Reading a minibinder interface on Nocardia RsbW

The binder covers a helical surface of the serine-protein kinase RsbW from Nocardia, where a hydrophobic patch of leucine, isoleucine and alanine lies among arginines and acidic side chains. It is an 89-residue minibinder that meets this surface with two helices, called helix 1 and helix 2 here, and the loop between them.

Target sequence: MTTTRPSGLESPASRLELDFPATPDQLAEVRHTMQRWLAQCPLDERQAYDVLLAVGEACTNAIEHGHRGDGGTIRLRAVRDDAHLSITVADHGRWKAPDPSPDPMRGRGMAIIRALIPEVEVTISGSGTTVDMRLPLAHGRPTG

Starting binder: PPLEGVEAERVAEDRVRIRARDAEVVLPREDAEDFLYLKQVVVRNAGGSTPAEMRGLFDKVEALFADLPEETRAEMRAVFDRLVEYLAQ

Predicted structure:
Amino acid sequence: MTTTRPSGLESPASRLELDFPATPDQLAEVRHTMQRWLAQCPLDERQAYDVLLAVGEACTNAIEHGHRGDGGTIRLRAVRDDAHLSITVADHGRWKAPDPSPDPMRGRGMAIIRALIPEVEVTISGSGTTVDMRLPLAHGRPTG
Amino acid sequence: PPLEGVEAERVAEDRVRIRARDAEVVLPREDAEDFLYLKQVVVRNAGGSTPAEMRGLFDKVEALFADLPEETRAEMRAVFDRLVEYLAQ
Repeated sequence: MTTTRPSGLESPASRLELDFPATPDQLAEVRHTMQRWLAQCPLDERQAYDVLLAVGEACTNAIEHGHRGDGGTIRLRAVRDDAHLSITVADHGRWKAPDPSPDPMRGRGMAIIRALIPEVEVTISGSGTTVDMRLPLAHGRPTG
Repeated sequence: PPLEGVEAERVAEDRVRIRARDAEVVLPREDAEDFLYLKQVVVRNAGGSTPAEMRGLFDKVEALFADLPEETRAEMRAVFDRLVEYLAQ
């Protein structure tokens, strides 16, 4: 069987970009898409599970914290190279006036993320919140 | 029911008992809230997780409770193991 690939050279997916409405019903589809994409990365099963949980918590925070206006959107971006996987969860919603009572799930979700992911950075601005997660990838092992 | 498999009861002003079947632990209120939040995360993700993955999660997040006595952390693990068994049914 002859197959031609003159310009469609298949390469490993090096980035994933998703934009989705900031609603809870989106979380299952986002998890599924992320899971499929992570399966192409050189991660062991425990790392992949940790990333899926951390991304889920970051998205939940973005839904609950960052969006109250029309058309709230969450942007998930994952980029990998030979050494690292970088994941960004960003909301671009209008900043809502602070709730007078603390949101206990927001702080605990971040604690979970920080326990699972080696490098986590949170940036809060007038245009939204970004959670950046970074972890090393398995590299060039002769294990088979 | 959402809380089946794990029960929590305040037993003093700053103490909460968390029980799953034959295992229990008594925690300060803030640690109990953190532990119950972890339970919610596990329950929400149980459909896509194996028991080994769920137990591995506890190992990674146990550091959140590092200031608790080792005996208390062992009791927390026993409660967590019962939750995992319940979810695996």

All structures and outcomes here are computed, not measured. Each step mutates the reference, meaning the best binder so far, and is judged against it.

1. Glycine 56 to aspartate changes a helix 2 residue with no stable target contact. The model suggests that affinity stays where it was, so the reference stands. The aspartate forms a salt bridge with target Arg46 but also sits near target Asp50, and attraction and repulsion may cancel.

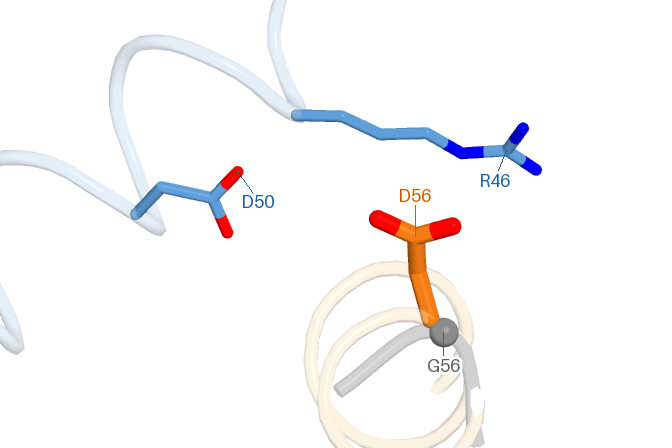
Glycine 56 to aspartate, with the old residue in gray, the new one in orange and target Arg46 and Asp50 in blue. Dashes in these pictures mark polar contacts in a single prediction; some don't hold up in repeat predictions, and the text doesn't count them.

2. Glutamate 33 to histidine replaces a helix 1 residue that forms a salt bridge with target Arg108. After this mutation, the binder is predicted to show a large loss in affinity. It can no longer be placed reliably on the target, so new contacts are unknown, but the charge pair may be an important anchor.

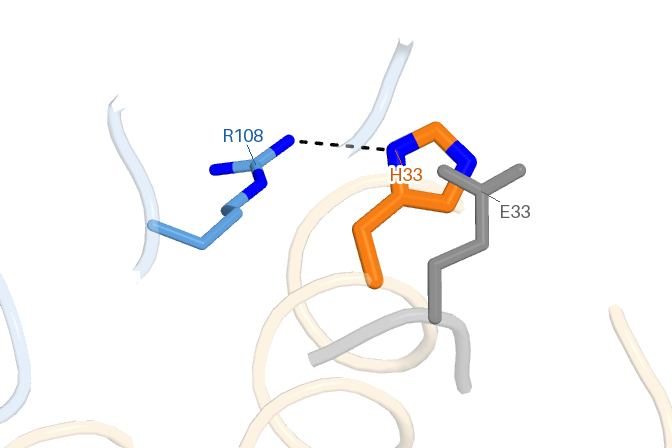
Glutamate 33 to histidine, with target Arg108.

3. Consider methionine 54 to arginine in helix 2, where the methionine only grazes target Tyr49. Predicted binding is about the same, and the mutation is not kept. Arginine grazes that ring too, suggesting a peripheral position. Elsewhere, binder Tyr37 gains packing against target Glu57, while binder Asn45 loses its hydrogen bond to target Arg31.

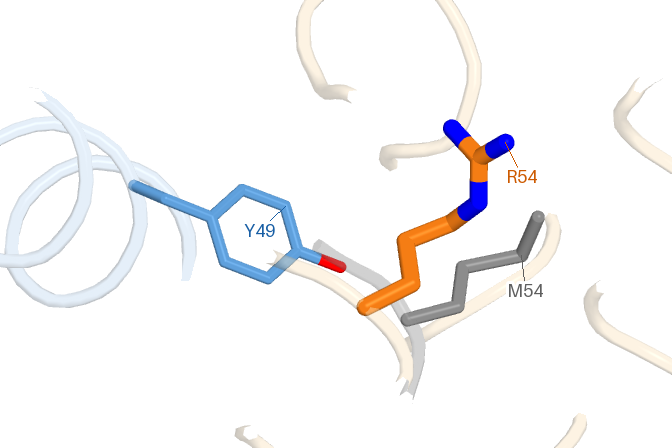
Methionine 54 to arginine, with target Tyr49.

4. Glycine 56 to histidine returns to the glycine that has no steady partner. The model puts affinity higher than before, and this becomes the reference. Histidine lies against target Arg46 and hydrogen-bonds to target Asp50, probably suiting both neighbours without aspartate's repulsion. Binder Leu64 also gains contact with target Ala111, while binder Asn45 loses its hydrogen bond to target Arg31 and binder Lys60 its packing against target Asp50.

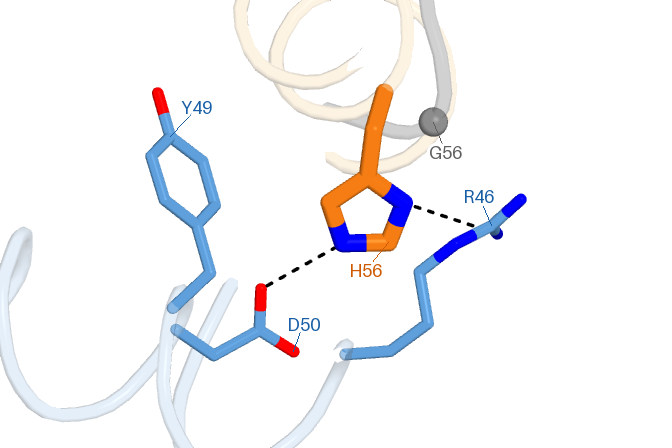
Glycine 56 to histidine, with target Arg46, Tyr49 and Asp50.

5. Glutamate 53 to alanine shortens a helix 2 side chain that rests on target Tyr49. Afterwards, the binder is expected to roughly match the reference in affinity, so glutamate stays. Alanine still reaches the ring, which suggests that this contact needs no carboxylate. The hydrogen bond from binder His56 to target Asp50 disappears at no evident cost.

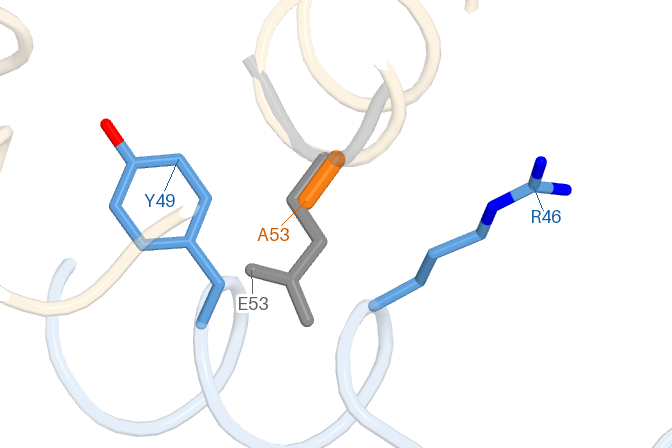
Glutamate 53 to alanine, with the old binder overlaid on the new pose beside target Arg46 and Tyr49.

6. Take aspartate 34 to serine, at a helix 1 position that forms a salt bridge with target Arg108. Predicted binding improves, and serine joins His56 in the reference. A hydrogen bond to the same arginine replaces the salt bridge. With binder Glu30 and Glu33 nearby, a small neutral group may ease the crowding of negative charge while keeping a polar contact.

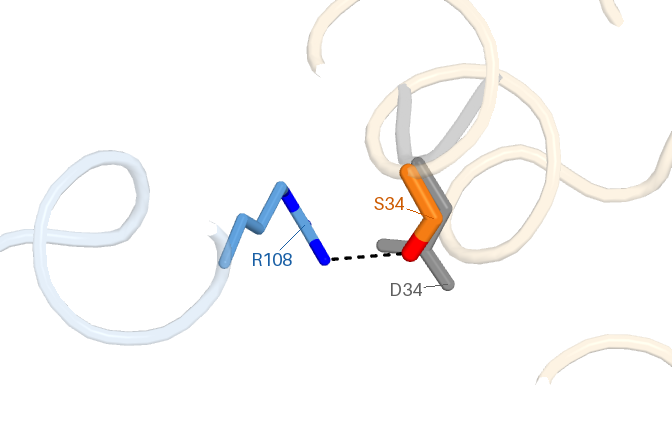
Aspartate 34 to serine, with target Arg108.

7. Arginine 44 to asparagine alters the helix 1 residue that makes a salt bridge with target Glu57. The model suggests that this leaves affinity lower. Asparagine finds no lasting contact, probably because it has neither the reach nor the charge to pair with the glutamate.

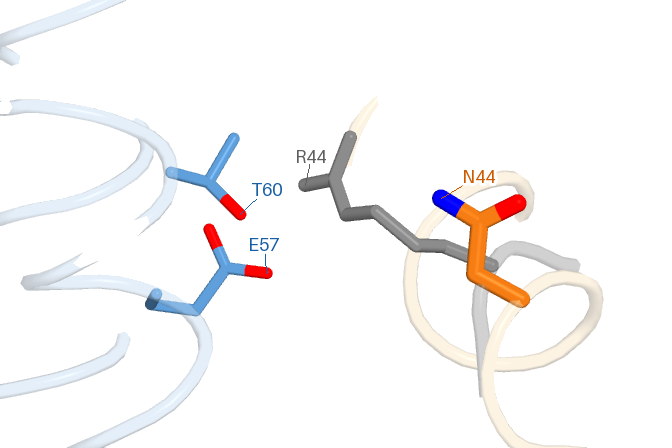
Arginine 44 to asparagine, with target Glu57 and Thr60.

8. Arginine 44 to tyrosine puts an aromatic ring in place of that same partner of target Glu57. The binder shows a large computed loss in affinity relative to the reference. Tyrosine also fails to engage the target, so bulk seems no substitute for charge. The contacts do not explain why the loss is greater than with asparagine.

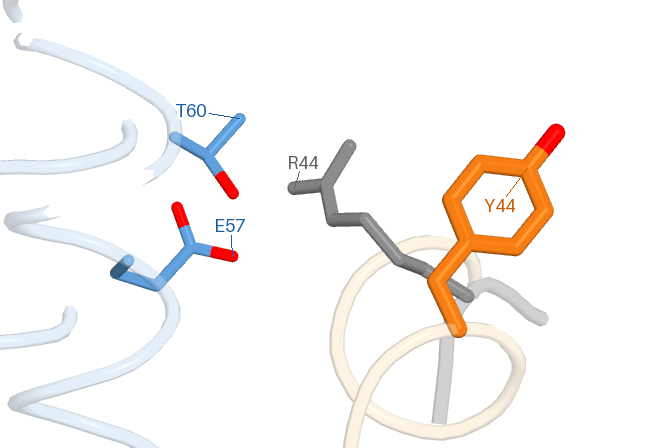
Arginine 44 to tyrosine, with target Glu57 and Thr60.

9. Consider histidine 56 to tyrosine. In the reference, the histidine touches target Arg46 and Tyr49 and hydrogen-bonds to target Asp50. The mutation is predicted to worsen binding. Tyrosine keeps only the Arg46 contact. Since step 5 loses the hydrogen bond without penalty, histidine's advantage probably lies in its overall fit among these residues.

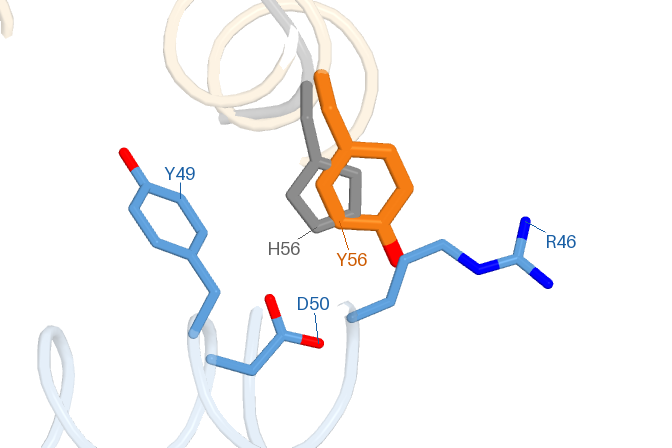
Histidine 56 to tyrosine, with target Arg46, Tyr49 and Asp50.

10. Glutamate 30 to lysine reverses the charge of a helix 1 residue salt-bridged to target Arg108. Modelled affinity comes out lower than before. Lysine makes no stable target contact, as one might expect of a positive side chain near an arginine. The acids around this arginine apparently differ in importance, given the result at binder position 34.

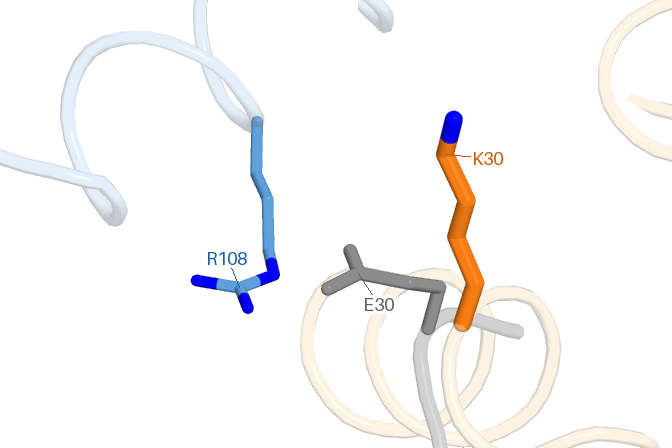
Glutamate 30 to lysine, with target Arg108.

11. Valine 41 to isoleucine adds a carbon to a helix 1 side chain nestled against target Leu53 and Glu57. After this mutation, the binder is expected to lose affinity. Isoleucine keeps those contacts and also reaches target Ile112, so the contacts alone do not explain the loss. The space may simply fit valine better.

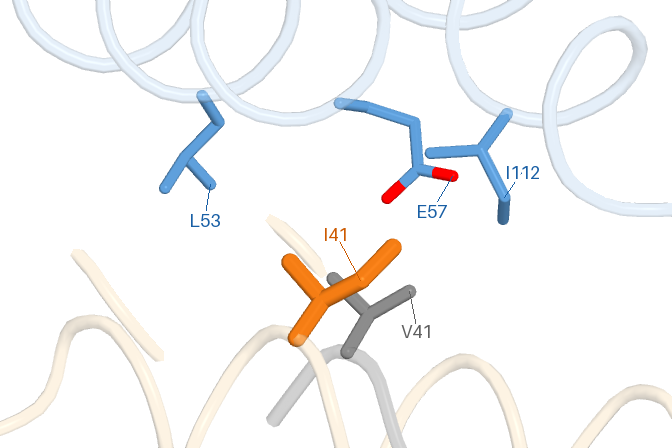
Valine 41 to isoleucine, with target Leu53, Glu57 and Ile112.

12. Now take leucine 38 to tyrosine in helix 1, where the leucine just brushes target Ile112. Predicted binding is far worse. The ring presses against target Arg108 and Ile112, and binder Val41 also meets that isoleucine. Packing is lost between binder Glu33 and target Arg108, and between binder Val61 and target Ala115. The larger side chain may act as a wedge that disturbs how the helices sit.

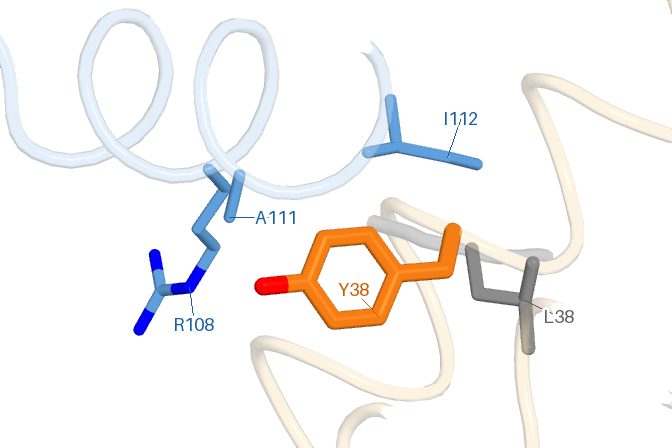
Leucine 38 to tyrosine, with target Arg108, Ala111 and Ile112.

13. Leucine 64 to proline changes a helix 2 residue that leans on target Ala111. The model suggests that affinity falls. Proline has no steady contact with the target, and because it lacks a backbone amide hydrogen, it may weaken the helix as well as giving up hydrophobic packing.

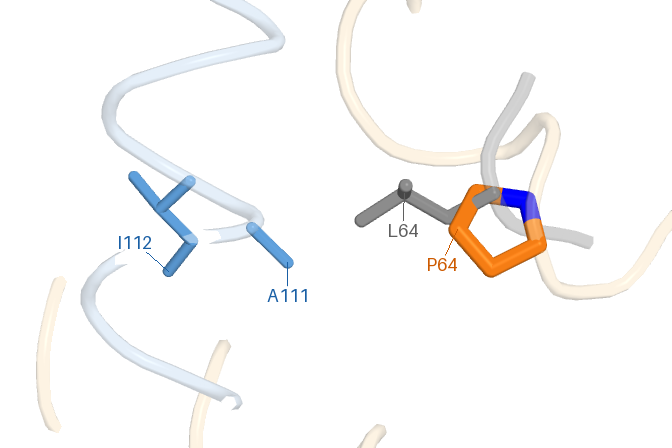
Leucine 64 to proline, with target Ala111 and Ile112.

14. Valine 61 to methionine lengthens a helix 2 side chain in contact with target Ile112 and Ala115. Afterwards, the binder shows a predicted loss in affinity against the reference. Methionine touches the same residues, so the contacts offer no clear cause. Confining a long, flexible chain where a compact one suffices may be costly.

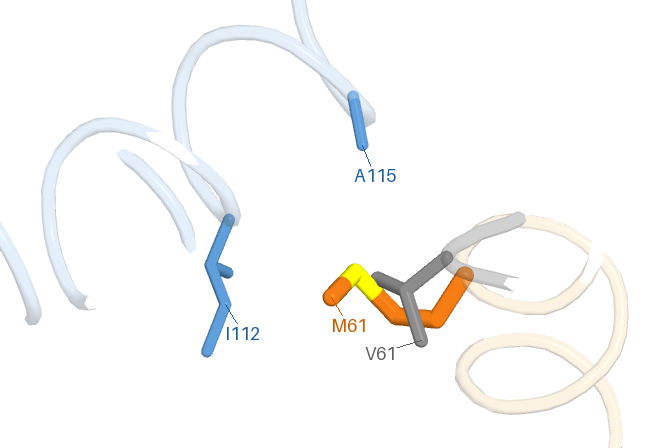
Valine 61 to methionine, with target Ile112 and Ala115.

15. Consider asparagine 45 to aspartate in helix 1. In the current reference, the asparagine hydrogen-bonds to target Arg31 and rests on target Leu53. The model expects weaker binding. Aspartate keeps the leucine contact and gains packing and a salt bridge with the arginine, while binder Glu33 and Val61 lose the same packing as in step 12. Stripping water from a charge beside a leucine may cost more than the salt bridge returns.

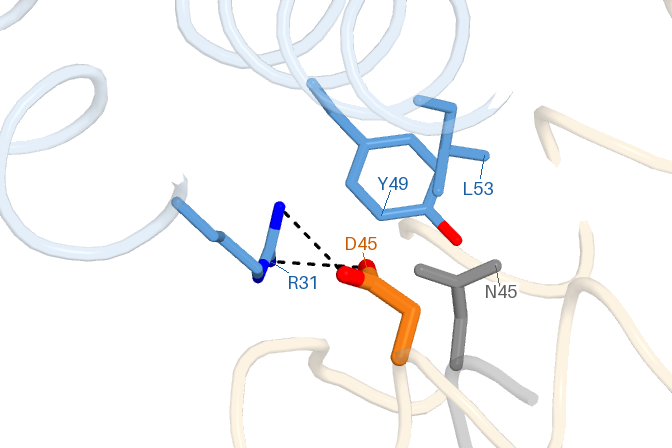
Asparagine 45 to aspartate, with target Arg31, Tyr49 and Leu53.

16. Glycine 48 to tyrosine adds a side chain in the loop, where the glycine hardly reaches target Arg31. The model suggests that this leaves affinity higher, and the mutation is kept. The ring lies against that arginine, a generally favorable pairing and the likely source of the gain. Binder Glu33 and Val61 lose the same packing here too, so those losses alone are unlikely to explain steps 12 and 15.

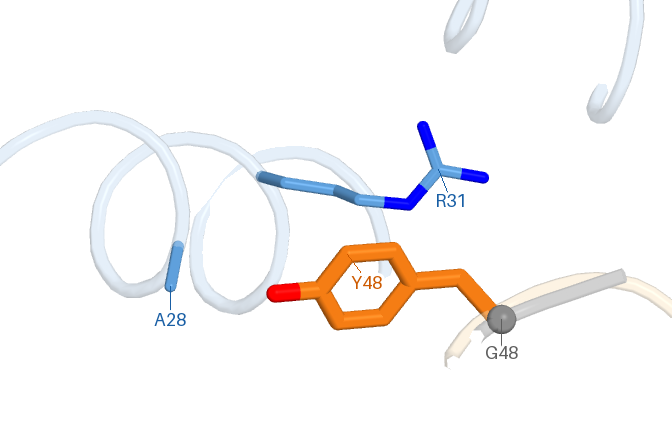
Glycine 48 to tyrosine, with target Ala28 and Arg31.

The best design carries glycine 56 to histidine, aspartate 34 to serine and glycine 48 to tyrosine. It is predicted to bind far better than the starting binder, and its interface is modelled with confidence.

Final binder: PPLEGVEAERVAEDRVRIRARDAEVVLPREDAESFLYLKQVVVRNAGYSTPAEMRHLFDKVEALFADLPEETRAEMRAVFDRLVEYLAQ

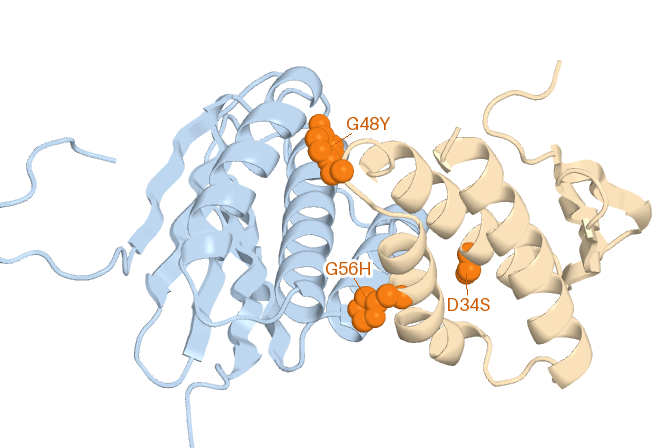
The final complex, with the target in pale blue, the binder in pale orange and the side chains that differ from the start as orange spheres.

On helix 1, the predictions favor glutamates at binder positions 30 and 33 and a neutral serine at 34, all facing target Arg108. They also favor binder Arg44 opposite target Glu57, and an uncharged Asn45 where target Arg31 adjoins Leu53. Binder Tyr37 hydrogen-bonds to target Glu57 and lies across target Met105, Arg108, Gly109 and Ile112. It looks central, although no step tests it.

In the loop and helix 2, the predictions favor rings against the target's arginines: binder Tyr48 on target Arg31, and binder His56 beside target Arg46 and Asp50. Over the hydrophobic patch, they favor keeping the binder's Leu38, Val41, Val61 and Leu64. Binder Leu57 covers target Leu53 and Leu116, and binder Lys60 pairs with target Asp50, though both are untested. Binder positions 53 and 54 each tolerate the substitution tried.

What the predictions disfavor in the binder is giving up the charge pairs at 30, 33 and 44, placing an acid at 45, tyrosine at 56 or proline at 64, and enlarging the side chains at 38, 41 and 61. An added contact or salt bridge is not enough by itself to raise predicted affinity, so match each side chain to the space and the neighbouring charges.